User: A phenylalanine on a helix, lying between a glutamate-lysine loop and a strand, marks this site on a bacterial response regulatory domain-containing protein. The binder is a nanobody, and both chains are numbered sequentially, with no antibody scheme.

Target: MYRILIVDDNFENRQLLAEILREIAECDFAANGLEAVNAYNLSIKKNPYNLILLDIEMPGINGLEILKKIRESEKTAGIRLGEGVPIIIVTAYEKRFLEAFNYGCDDYVLKPIDPDILVKKIEQKMRI

Starting nanobody: QVQLVESGGGSVQAGGSLRLSCAASGYNFRILMAGWFRQAPGKEREGVAALDVGDGTTYYADSVKGRFTVSLDNAKNTVYLQMNSLKPEDTALYYCAALASVRGRGTYGGWAAYWGQGTQVTVSA

How do they meet?

Model: That phenylalanine is the target's F97. Nanobody framework residues cover it and its helix neighbors L98 and F101, CDR1 and CDR2 face the target's E94 and K95, and CDR3 runs along the target's strand at Y108 to L110. All structures here are computed, and each replacement's effect is inferred from how a prediction rates the interface, not from measurement. Every design is compared with the working design, the best so far.

User: The nanobody's A97, in CDR3, touches the target's F97. What does A97→G do?

Model: Computed binding goes down sharply, and no reliable pose emerges. Glycine removes the methyl against the ring and loosens the backbone, and either could matter. Alanine stays.

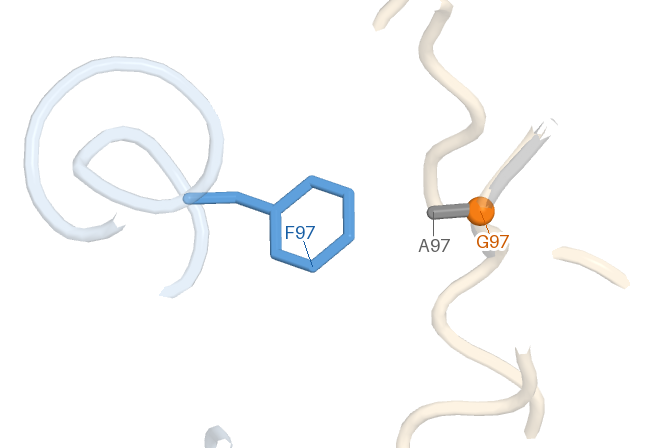
A97→G laid onto the earlier pose, with the old side chain gray, the new one orange and the target's F97 blue. Only one of the repeated predictions is pictured each time, with dashes for its possible hydrogen bonds; the discussion ignores those that don't recur across predictions.

User: L32, in the nanobody's CDR1, lies against the target's E94. What about L32→I?

Model: It is predicted to be tolerated, with no real change. Isoleucine touches E94 too and offers similar chemistry, so the working design keeps leucine.

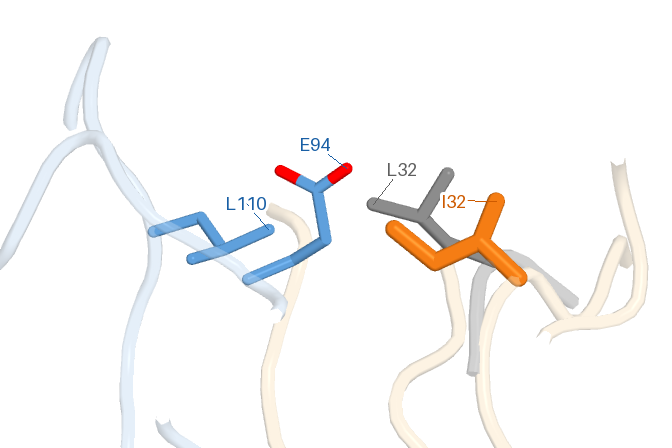
L32→I beside the target's E94 and L110.

User: And L32→K, at that same contact?

Model: This is computed to be favorable and enters the working design. Lysine touches the target's E94 and also reaches its L110. A long, positive side chain plausibly suits the acidic neighbor.

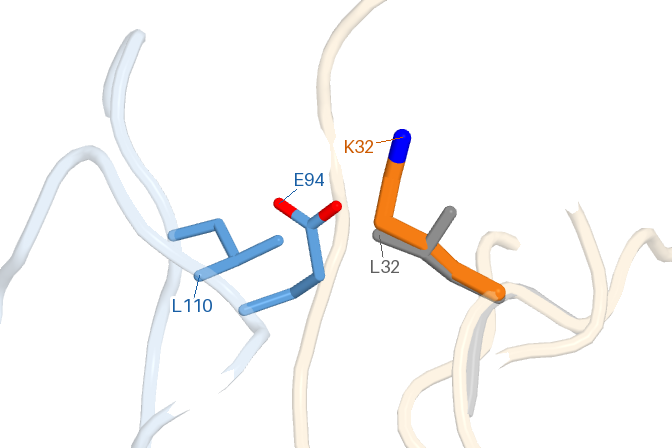
L32→K with the target's E94 and L110.

User: What if K32→E replaces that lysine between the target's E94 and L110?

Model: The design is far inferior by the score, and its placement becomes uncertain. Repulsion from E94 is the likely cause, so lysine remains.

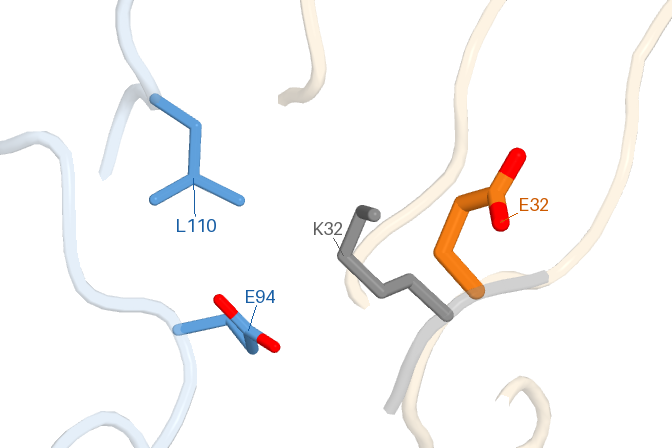
K32→E near the target's E94 and L110.

User: How about K32→F/Y59→H? The nanobody's K32 meets the target's E94 and L110, while Y59 in CDR2 only grazes the target's K95 and L98.

Model: The pair is predicted to be severely damaging and is dropped. No dependable complex forms in the prediction. Losing the positive charge may contribute, but the two effects cannot be separated.

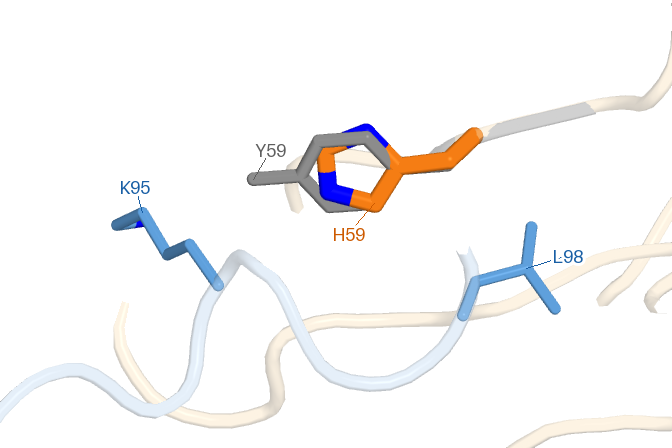
Y59→H laid onto the earlier pose, by the target's K95 and L98.

User: The nanobody's L99, in CDR3, sits among the target's E94, F97, Y108 and L110. What happens with L99→N?

Model: Computed binding falls steeply, with no settled pose. A polar amide probably makes a poor substitute for leucine in these largely hydrophobic surroundings. L99 is retained.

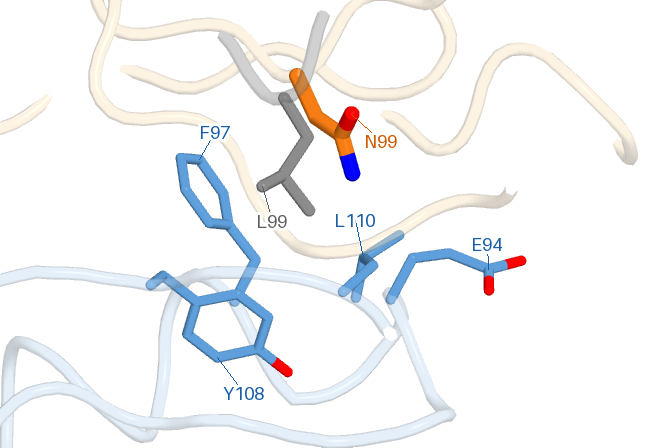
L99→N laid onto the earlier pose, among the target's E94, F97, Y108 and L110.

User: A113 in CDR3 touches the target's F97 and Y108, and its backbone hydrogen-bonds to the target's Y108 backbone and K121. What does A113→L do?

Model: It is computed to be unfavorable and is not kept. Leucine preserves those contacts and adds the target's F101. Nanobody M33 gains the target's K95 and A50 gains its F97, but nanobody A97 loses F97 and A112 loses K121. The extra bulk seems to shift neighboring residues.

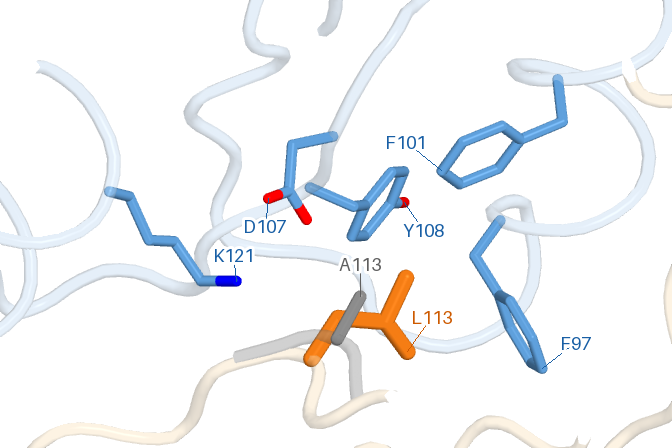
A113→L with the target's F97, F101, D107, Y108 and K121.

User: Take Y59→K/L99→Y. The nanobody's Y59 brushes the target's K95 and L98, and L99 contacts the target's E94, F97, Y108 and L110.

Model: This design is much inferior by the score and cannot be placed reliably, so neither replacement stays. Tyrosine may crowd the leucine's space, or lysine may be repelled by the target's K95.

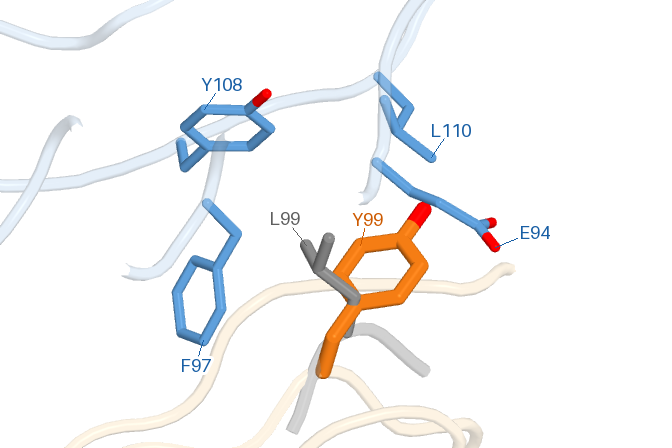
L99→Y among the target's E94, F97, Y108 and L110.

User: And K32→E/Y59→L, changing the lysine against the target's E94 and L110 and the tyrosine skimming its K95 and L98?

Model: The combination is computed to be strongly unfavorable, leaves the pose unresolved and is set aside. K32→E does that alone, so this says little about leucine at nanobody position 59.

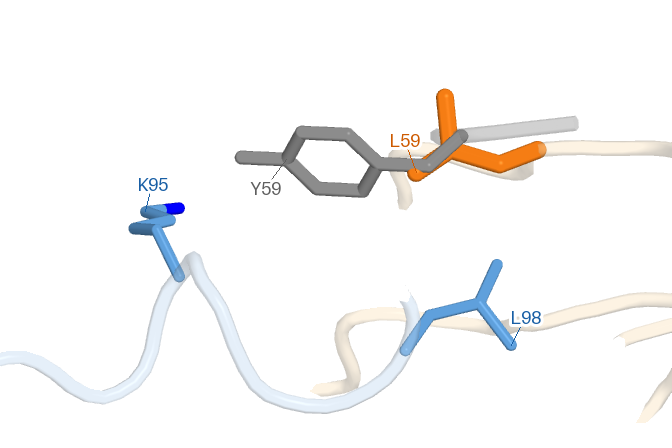
Y59→L beside the target's K95 and L98.

User: D52, in the nanobody's CDR2, forms a salt bridge with the target's K95 but sits near the like charge of its E94. What about D52→H?

Model: It is predicted to be advantageous and joins the working design. Histidine hydrogen-bonds to E94 and rests against both E94 and K95. Nanobody M33 picks up K95, while K32 loses the target's L110. Turning a repulsion into a hydrogen bond apparently outweighs the lost salt bridge.

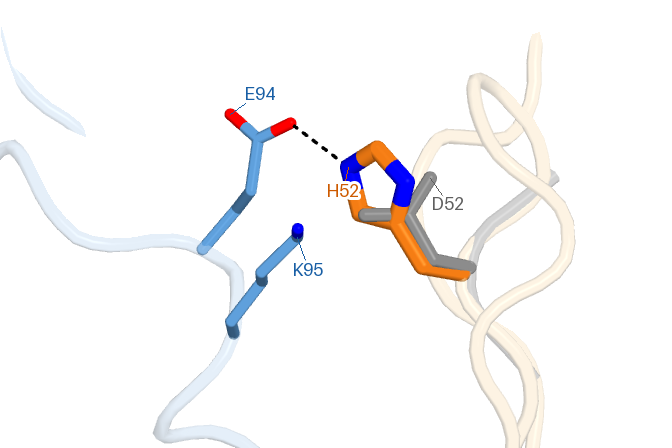
D52→H with the target's E94 and K95.

User: What does Y59→F do, given the nanobody tyrosine's faint contact with the target's K95 and L98?

Model: Computed binding drops a long way. The nanobody adopts a different pose, with F59 against the target's E94, F97 and Y108. The old contacts do not explain why one hydroxyl matters so much. Tyrosine stays.

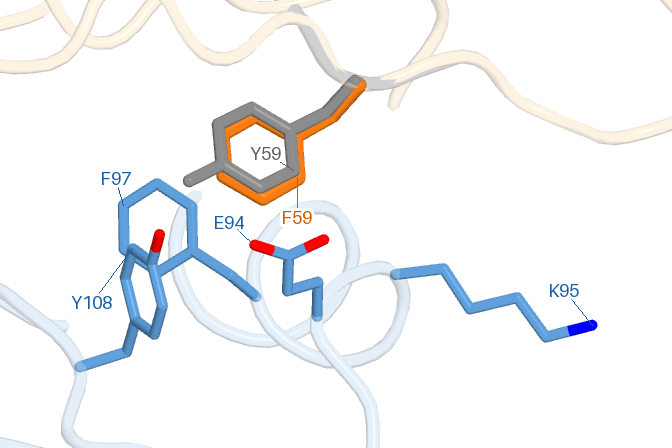
Y59→F with the old binder laid onto the new pose, showing the target's E94, K95, F97 and Y108.

User: Consider R105→G/W111→F, both in CDR3. R105 has no consistent target contact, while W111 lies against the target's L110 and shares a backbone hydrogen bond with it.

Model: The design is superior by the score, and both replacements are carried forward. F111 keeps both interactions, and G105 still makes no lasting contact. Nanobody A112 gains the target's V109 and A113 gains its F101 and Y108, while nanobody F37 loses the target's F97. CDR3 may settle better along the strand, though neither replacement can be credited alone.

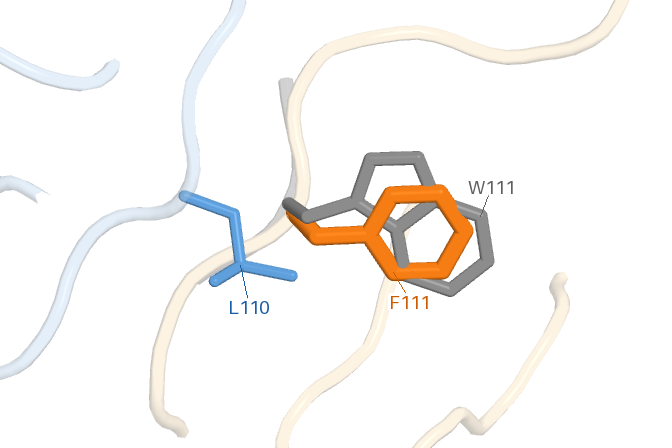
W111→F against the target's L110.

User: The nanobody's K32 now has a salt bridge with the target's E94, and L99 still meets the target's E94, F97, Y108 and L110. What about K32→Y/L99→Y?

Model: That is predicted to be highly damaging, with no trustworthy arrangement of the chains. It removes the charge pair and may overfill the leucine's space, so the working design is unchanged.

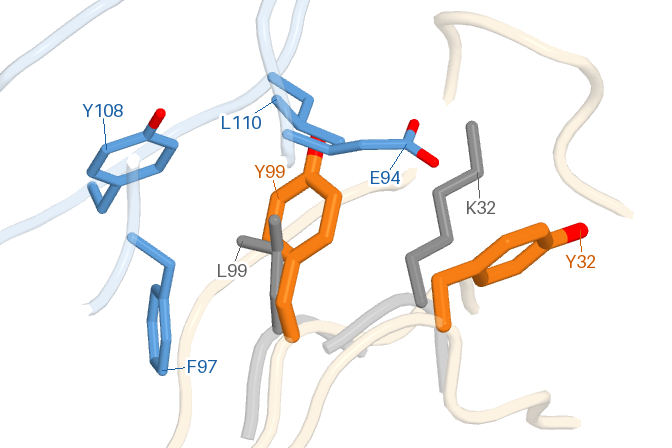
K32→Y/L99→Y laid onto the earlier pose, with the target's E94, F97, Y108 and L110.

User: And H52→Y/L99→Y? That changes the same leucine, plus the histidine that hydrogen-bonds to the target's E94 and touches its K95.

Model: Computed binding plunges, the pose is again uncertain, and both are discarded. All three designs containing L99→Y behave this way, which suggests crowding there, although it is never tested alone.

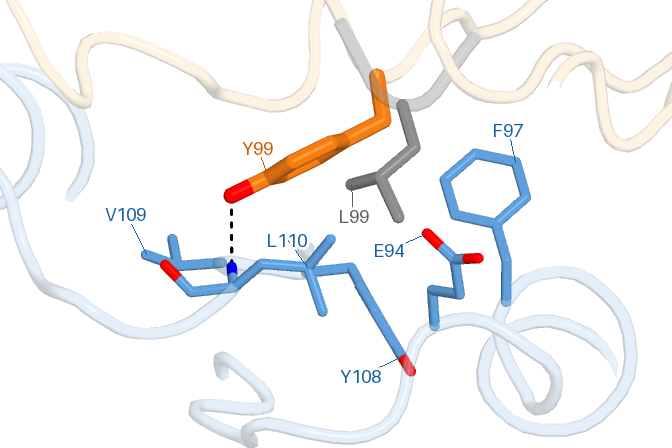
L99→Y with the target's E94, F97, Y108, V109 and L110.

User: What does H52→D do by itself to that contact with the target's E94 and K95?

Model: It is computed to be very unfavorable, so histidine stays. Aspartate recovers the K95 salt bridge but again puts negative charge near E94. Nanobody K32 loses its salt bridge to E94, and A113 loses the target's F101 and Y108. This supports the inference that suiting E94 matters more here than pairing with K95.

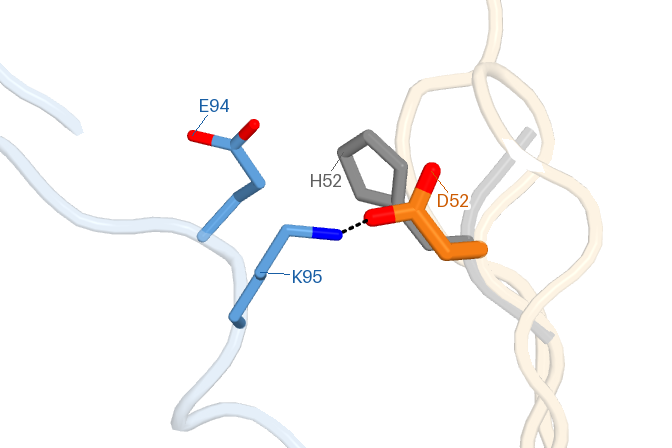
H52→D beside the target's E94 and K95.

User: The nanobody's A113 touches the target's F97, F101 and Y108, with backbone hydrogen bonds to Y108 and K121. What about A113→G?

Model: The design is inferior by the score and is not adopted. The hydrogen bonds survive, but packing against all three rings disappears, even as nanobody R45 gains contact with the target's F101 and a hydrogen bond to its C105 backbone. With leucine also unfavorable, a methyl seems to fit this space.

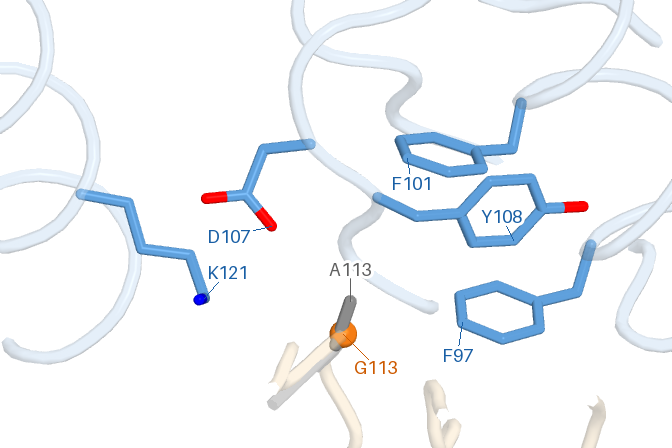
A113→G with the target's F97, F101, D107, Y108 and K121.

User: How does F29→I/A50→S fare? F29 in CDR1 has no persistent target contact, and A50 in CDR2 touches the target's L98.

Model: Computed binding goes up, and both enter the working design. S50 still touches L98, nanobody Y59 now rests against it too, and I29 makes no regular contact. That added packing may help, but the contacts do not show which replacement is responsible.

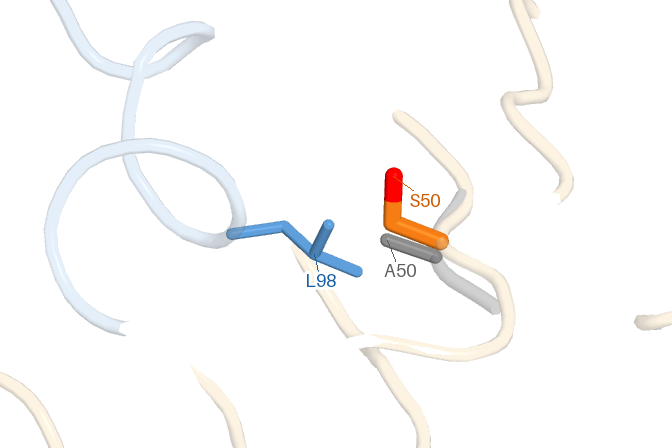
A50→S beside the target's L98.

User: Which design is best overall?

Model: That one, carrying F29→I/L32→K/A50→S/D52→H/R105→G/W111→F. It is far superior to the start by the score, and its interface is predicted with confidence.

Final nanobody: QVQLVESGGGSVQAGGSLRLSCAASGYNIRIKMAGWFRQAPGKEREGVASLHVGDGTTYYADSVKGRFTVSLDNAKNTVYLQMNSLKPEDTALYYCAALASVRGGGTYGGFAAYWGQGTQVTVSA

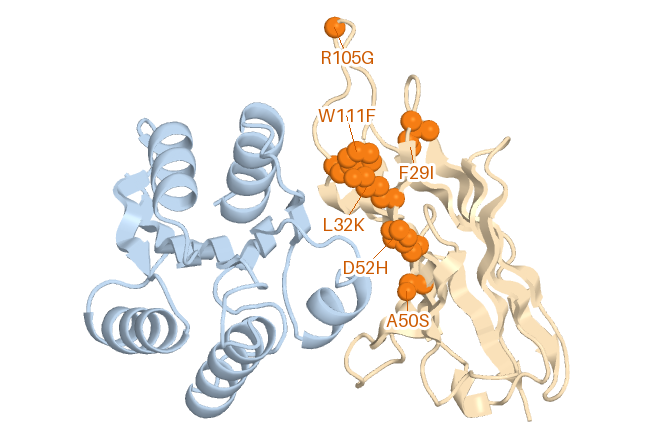
The whole final complex, with the target pale blue, the binder pale orange and side chains that differ from the start as orange spheres.

User: What does this target want from a binder?

Model: The predictions favor a positive or hydrogen-bonding partner for the target's E94, supplied by nanobody K32 and H52, while D55 pairs with the target's K95. For the target's hydrophobic F97, L98, F101 and Y108, they favor closely sized side chains: nanobody alanines at 97 and 113 and leucine at 99, with framework F37 and W115 alongside. Backbone hydrogen bonds from nanobody F111 and A113 to the target's L110 and Y108 hold CDR3 along the strand in the model.

On the nanobody, the predictions argue against acids at 32 or 52, glycine at 97 or 113, extra bulk at 113, asparagine and probably tyrosine at 99, and replacing Y59, even with phenylalanine. Whether any of these designs really binds is unknown.